The target is a GST N-terminal domain-containing protein from Bacillota, or possibly one domain of it: MENLRLFVGTVCPFCKRVEKFIEDNKIEGVELVNIDENVQAREDLIEKGGKKQVPALDLGDKIMYESLDIMNYLKTKGE

Our starting binder is a nanobody of 121 residues: QVQLVESGGALVQPGGSLRLSCAASGFSSSTAPTKWYRQAPGKEREWVAGIYSYGGYTSYEDSVKGRFTISRDDARNTVYLQMNSLKPEDTAVYYCAKDDDSYYYDAEEYWGQGTQVTVSS

Predicted starting complex, target first:
């Protein structure tokens, strides 16, 4: 369907929980982007979402923060 | 109140070495992630290396792996970038950036003014 970006950090426990959830539930269409190592991605996150908080899911027109909300969204979106 | 000051930039011949310092003051955590970036003339800023919370885990951009080493001195609130086997393509202004907190979410990120490294001749 759509290509979603999941912004993550290099050492980020909450990010790892979302990543494991994606793997365990076989969710497809999510690209992981490390904001420490990708300067443009960091700038995109700040511009669209207003802050450098991770994990964050790029929905195209807005940013969804909070790992629990992201996991709930991805579970239902996979339908 | 929060400050980062880079130092150690200089003119050096190819094959030489430099150690850059990133001295931090006013931060709530001395072990919060600190990263080095660089920007060459006419190019976009790029990530070079990082040292992160949890025992000082480190990572490096591929082109500097094996030549650059990032390290931390908690007693001095300073992060170092040891640069060996320098090449002309390492010429850039080097910036450090440090998070105000050990966790990524809600963390403010602060930047220094930069220090010039020139590898020439």

Residues are numbered sequentially along each chain, without an antibody numbering scheme. All the structures and binding effects here are computed, and none is measured.

The site is mostly loops, with target residues T10 and V11 near the acidic D36 and E37 and the basic R42 and K52. At the start, the binder's CDR2 tyrosines cover T10 and V11, while its framework residues Y37 and W47 meet the stretch from D36 to R42. Binder K35, in CDR1, forms a salt bridge with target D36, and the CDR3 residues D99 and E109 pair with target K52 and R42, respectively. We compare each variant with the best so far, which we call the working design.

## Design 1: S102I

We begin with S102I in CDR3, and computed binding stays about the same. Neither serine nor isoleucine keeps a steady contact with the target. Binder Y104 gains a contact with target D36, but with no evident benefit, so we keep the starting sequence.

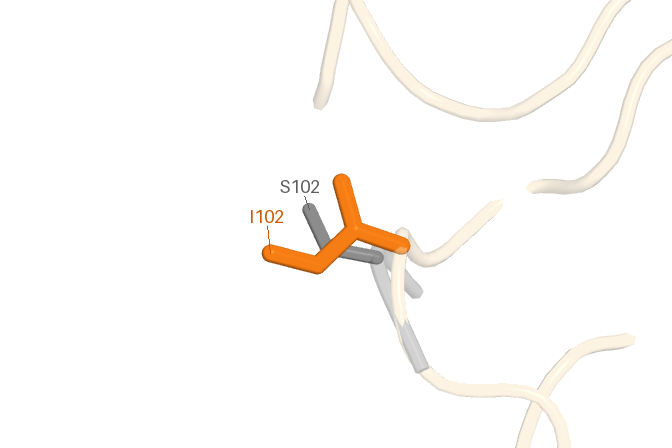
S102I, with the old side chain gray and the new one orange; target residues, blue in these close-ups, are too distant to appear here. Only one of the repeated predictions is pictured each time, with dashes for its possible hydrogen bonds; the discussion ignores those that don't recur across predictions.

## Design 2: K35D/D99S

With K35D/D99S, the nanobody is far less likely to bind, by the model. The first replacement puts a negative charge where lysine pairs with target D36, and the second removes the acid that pairs with target K52. Either could be costly, but the variant has no reliable pose to inspect.

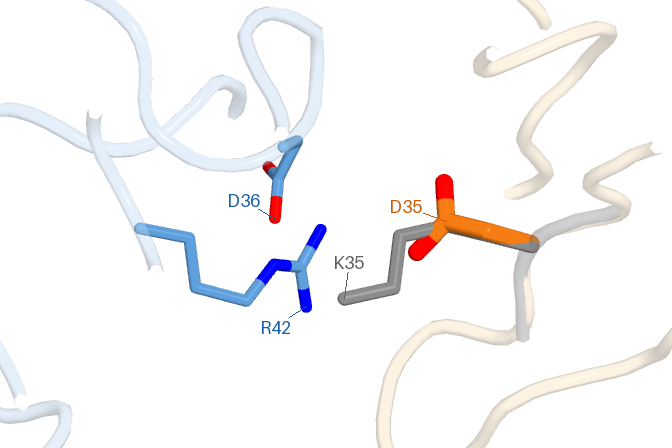
K35D laid onto the earlier design's pose, beside target D36 and R42.

## Design 3: A32G

A32G removes a methyl group from CDR1, and computed binding goes up. Neither residue has a lasting contact with the target, so glycine may act through the loop's flexibility. Binder Y104 gains a contact with target D36, but it does so in design 1 too, so the contacts leave the gain unexplained. A32G enters the working design.

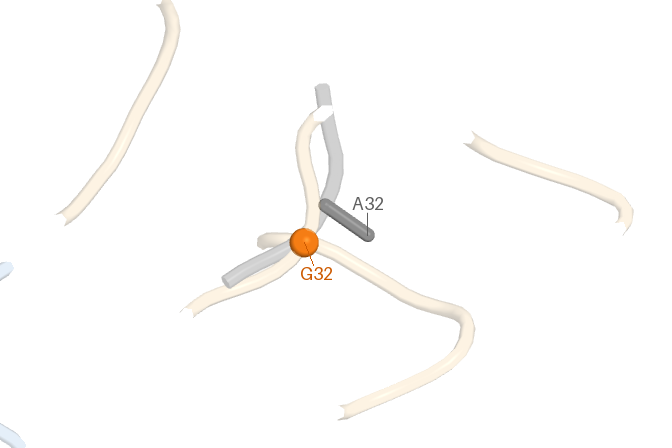
A32G, with no target residue near enough to draw.

## Design 4: K35R/G55Y

Computed binding goes down with K35R/G55Y. Arginine keeps the salt bridge to target D36 and, like lysine, sits near the positive charge of target K52. Position 55, in CDR2, finds no steady partner before or after. The bulkier arginine or the loss of a flexible glycine could be responsible, but the contacts do not tell us.

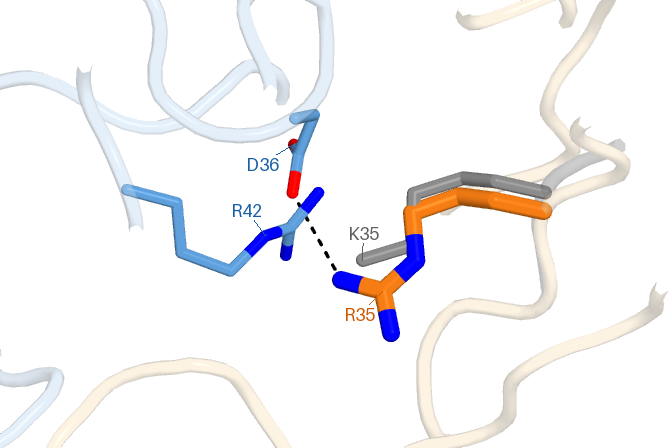
K35R with target D36 and R42.

## Design 5: K35R/D106Y

Pairing K35R with D106Y in CDR3 makes the design much less likely to bind, by the model. In the working design, K35 pairs with target D36, while D106 only grazes target K51 and Q53. The variant cannot be placed on the target with confidence, and we cannot divide the loss between its replacements.

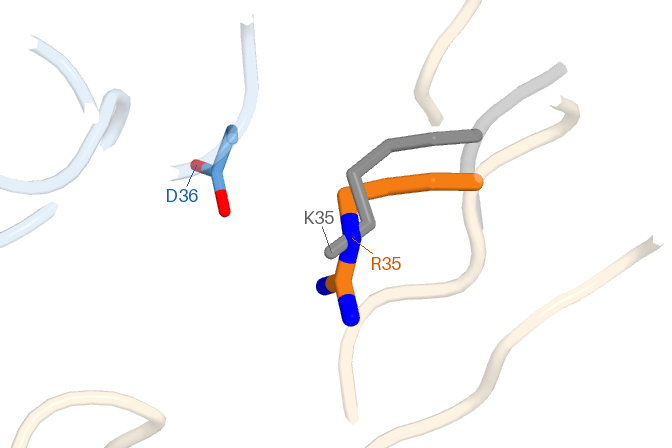
K35R next to target D36.

## Design 6: Y57H/D99Q

For Y57H/D99Q, computed binding goes down sharply. Binder Y57, in CDR2, lies against target T10 and V11, and D99 pairs with target K52, although it also sits near the acidic target D36. Histidine offers a smaller, more polar ring, and glutamine gives up the charge. Both are plausible costs, though no dependable pose emerges.

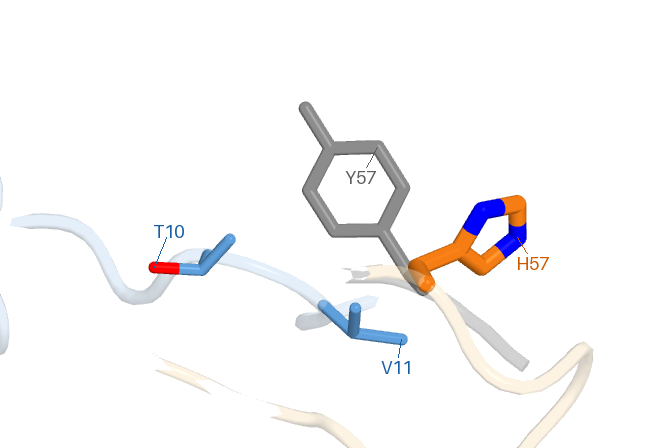
Y57H laid onto the earlier design's pose, with target T10 and V11.

## Design 7: Y52F/S59N

Y52F/S59N, both in CDR2, leaves the nanobody far less likely to bind, by the model. Binder Y52 rests against target T10, V11 and D36 and hydrogen bonds to T10, while S59 just brushes target E37. Phenylalanine lacks the hydroxyl for that bond, but with the pose uncertain, asparagine may matter as much.

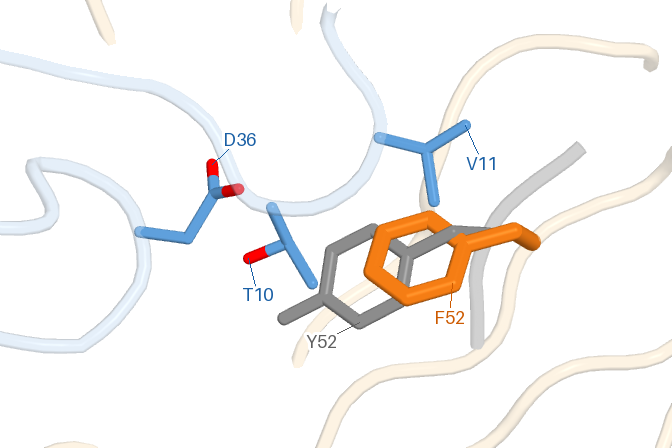
Y52F laid onto the earlier design's pose, among target T10, V11 and D36.

## Design 8: S53G/S102I

With S53G in CDR2 and S102I in CDR3, computed binding goes up. The new glycine lightly touches target V11, as position 102 does before and after. The clearer changes lie further along CDR3, where D106 settles against target K51 and A107 forms a backbone-to-backbone hydrogen bond with target K52.

This suggests that the loops seat better. S102I alone is neutral in design 1, but the background differs and S53G is never tried alone, so the credit stays with the pair. Both join A32G in the working design.

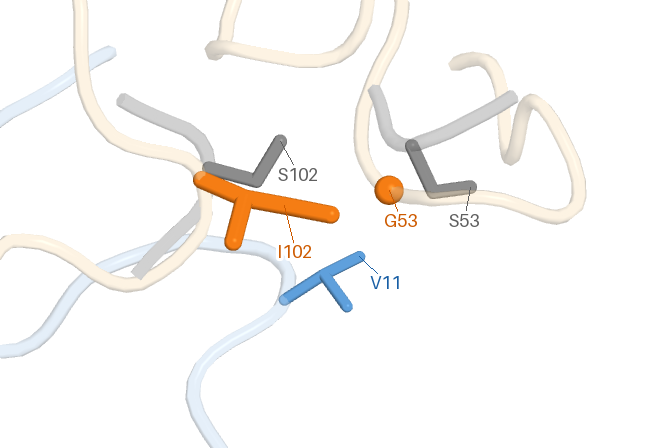
S53G and S102I with target V11.

## Design 9: K35Y

K35Y sends computed binding steeply down. Tyrosine still touches target D36 and hydrogen bonds to it, but the salt bridge is gone. Binder W47 gains a contact with D36, while binder Y103 loses target V11. A neutral hydrogen bond donor seems a poor substitute for a positive charge facing this aspartate.

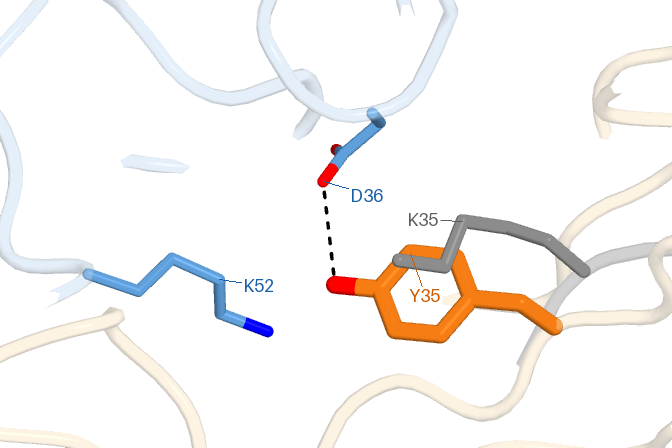
K35Y with target D36 and K52.

## Design 10: Y104G

Y104G, in CDR3, gives a design much less likely to bind, by the model. In the working design, this tyrosine nestles among target G9, C12, D36 and V54. It hydrogen bonds to D36 and the backbone of target T10, and its own backbone pairs with that of V54.

Glycine trades all this for a backbone hydrogen bond to target K52. Binder Y105 moves against V54, but Y57, D106 and A107 lose contacts, suggesting that the ring anchors its surroundings too.

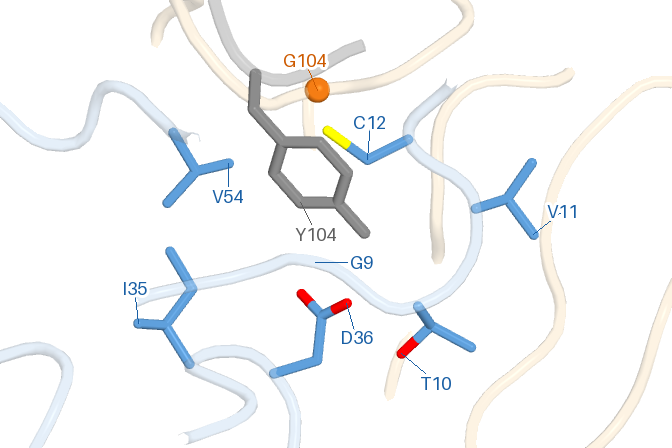
Y104G amid target G9, T10, V11, C12, I35, D36 and V54.

## Design 11: Y104F

Y104F removes only the hydroxyl, and computed binding goes down a long way. The phenylalanine lies against target F14 instead of the tyrosine's partners, and binder Y105 takes over contacts with target G9 and D36. Binder Y103 and D106 both lose contacts. The hydroxyl probably holds the ring in its partly polar niche, keeping the loop in register.

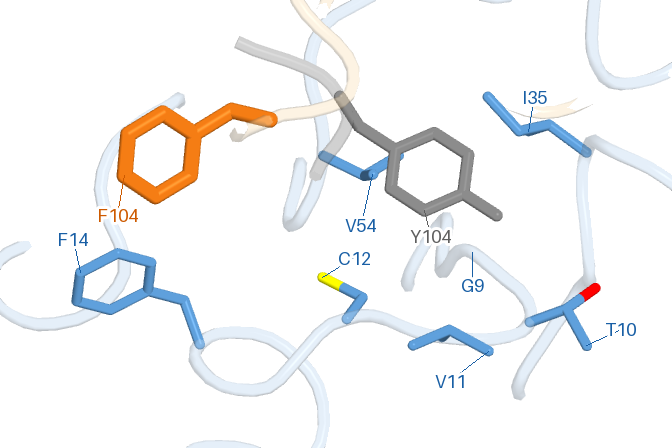
Y104F with target residues including G9, T10, C12, F14 and V54.

## Design 12: Y103D

One position earlier, Y103D makes binding less likely, by the model. Tyrosine covers target V11 and P13, whereas aspartate holds no steady contact, and the backbone bond from binder A107 to target K52 disappears. A short, charged side chain seems ill suited to this nonpolar patch.

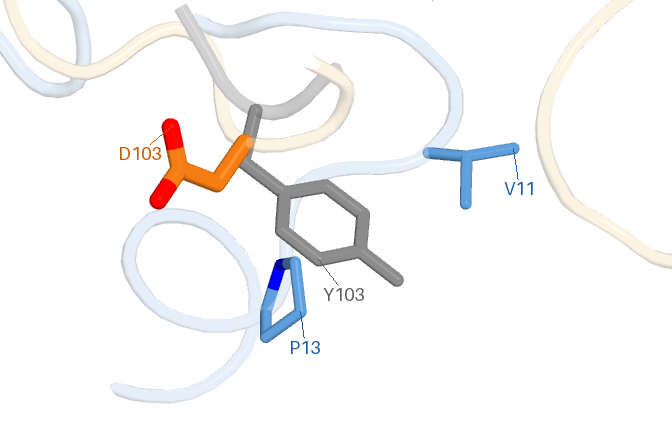
Y103D beside target V11 and P13.

## Design 13: Y105F

Computed binding goes down with Y105F in CDR3. The tyrosine only skims target Q53, while phenylalanine rests on target F14. Meanwhile, binder Y103 loses target V11, so the new aromatic contact may come at the expense of the loop's fit elsewhere.

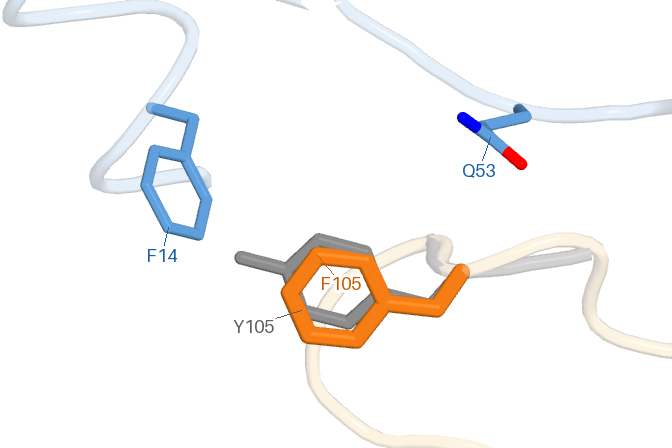
Y105F with target F14 and Q53.

## Design 14: K35R/D106Y

K35R/D106Y returns on the current working design, and the result is less likely to bind, by the model. Arginine preserves the salt bridge with target D36. Tyrosine loses the aspartate's contact with target K51, and binder A107 loses its backbone bond to target K52. That hints at a disturbed CDR3, although neither replacement is isolated.

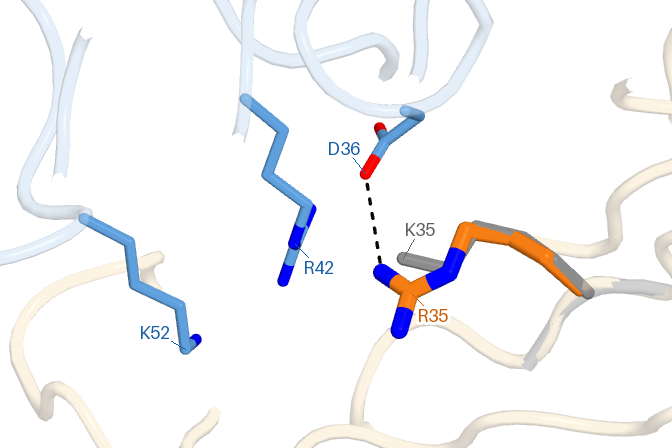
K35R among target D36, R42 and K52.

## Design 15: Y105I

With Y105I, computed binding goes down. Isoleucine touches target Q53 as lightly as tyrosine does, but binder Y103 loses target V11 and binder A107 loses its bond to target K52. Both replacements at 105 thus disturb neighbours, suggesting that this tyrosine supports the loop's shape.

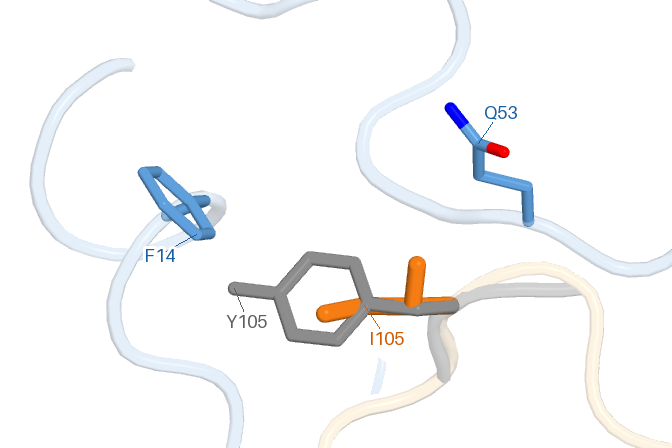
Y105I near target F14 and Q53.

## Design 16: S59Y

Back in CDR2, S59Y makes the nanobody far less likely to bind, by the model. Serine scarcely reaches target T10 and E37. Tyrosine lies against target T10 and V11, while binder Y57 loses its contact with T10. The two rings may be competing for the same surface.

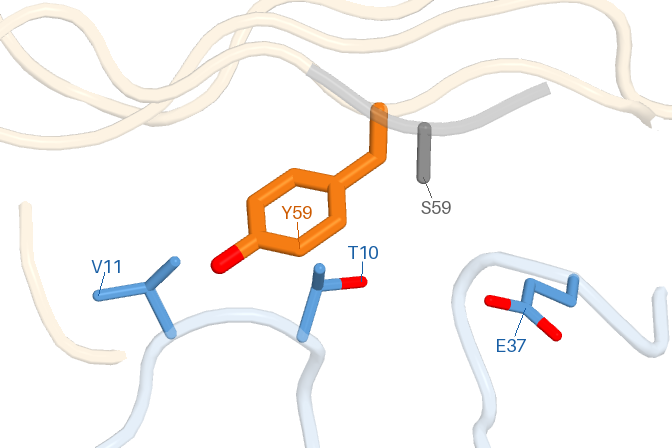
S59Y with target T10, V11 and E37.

## Design 17: Y103F

Y103F brings computed binding down. Phenylalanine keeps the ring, yet fails to hold the tyrosine's contacts with target V11 and P13. Since aspartate loses them too, the ring and hydroxyl may be needed together, though no hydrogen bond to the target explains the hydroxyl's role.

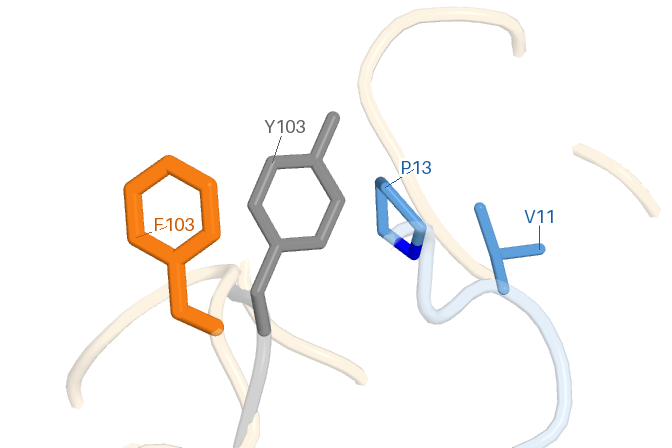
Y103F beside target V11 and P13.

## Design 18: G32A/S59R

G32A/S59R restores the starting alanine and changes CDR2, and the design is more likely to bind, by the model. Position 32 still has no steady target contact. Arginine at 59 forms a salt bridge with target E37, which serine hardly reaches.

A long, positive side chain suits that acid, and it spares the Y57 contact that tyrosine displaces. This is the likeliest explanation, although the replacements are not tested separately. Both pass into the working design.

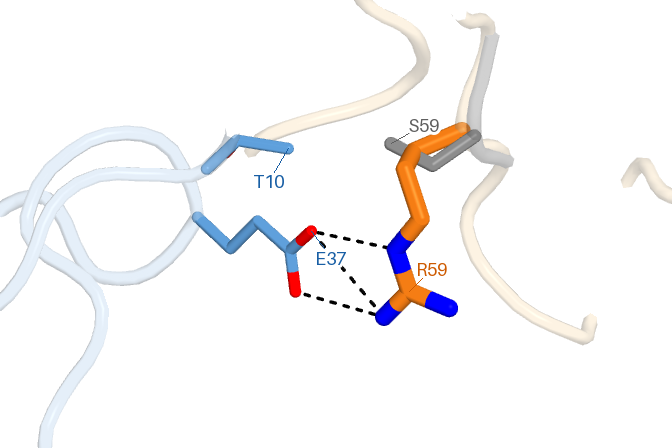
S59R with target T10 and E37.

## Design 19: A32D/K35R

With A32D/K35R in CDR1, computed binding goes down markedly. Aspartate, like alanine, makes no lasting target contact. Arginine keeps the bridge to target D36, but its positive neighbour is now target R42 instead of K52. Binder D99 gains a salt bridge to R42 and binder E109 a contact with K52, while binder Y37 and D106 lose hydrogen bonds to target R42 and Q53, respectively. Either replacement may be unsettling this polar network.

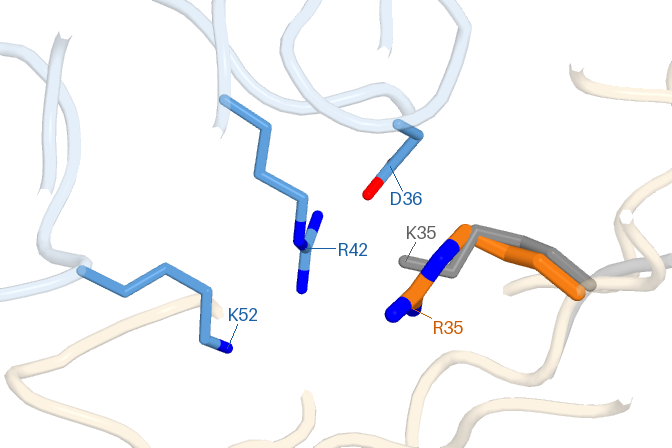
K35R alongside target D36, R42 and K52.

## The overall best, and what the target wants

The best of the series is design 18: QVQLVESGGALVQPGGSLRLSCAASGFSSSTAPTKWYRQAPGKEREWVAGIYGYGGYTRYEDSVKGRFTISRDDARNTVYLQMNSLKPEDTAVYYCAKDDDIYYYDAEEYWGQGTQVTVSS

It differs from the start by S53G/S59R/S102I. By the model, it is far more likely to bind than the start, and its interface is predicted with confidence.

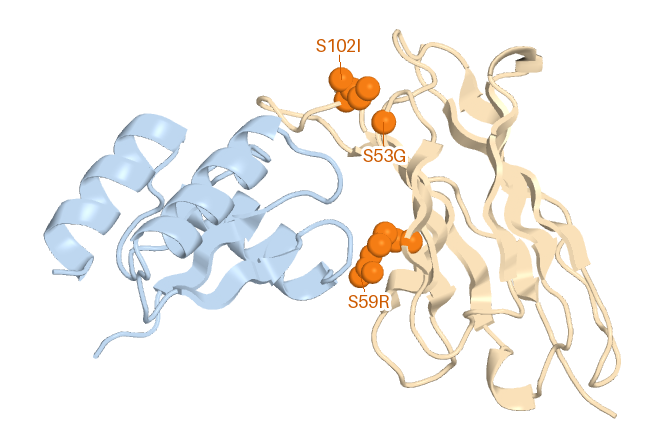
The whole final complex, with the target pale blue, the binder pale orange and the side chains that differ from the start as orange spheres.

The predictions favor tyrosine at binder position 104, with its ring among target G9, C12 and V54 and its hydroxyl available to target D36 and the T10 backbone. They also favor tyrosine at 103, over target V11 and P13, and at 105, beside target Q53. Binder Y52 and Y57 cover target T10 and V11, though each is changed only in a pair.

Around these rings, the favored design matches charges: binder K35 with target D36, binder R59 with target E37, and binder D99 and E109 with the target's basic K52 and R42. Framework Y37, W47 and W111 line the target from D36 to R42. Binder G53 and I102 are favored together, perhaps because they help the backbone at 106 and 107 meet target K52 and Q53.

The predictions argue against tyrosine at 35 or 59, and against swapping the CDR3 tyrosines at 103 to 105 even for phenylalanine. Every design with arginine at 35 or a neutral residue at 99 also fares worse, though always alongside another replacement. Above all, they favor new contacts that leave the neighbouring ones in place.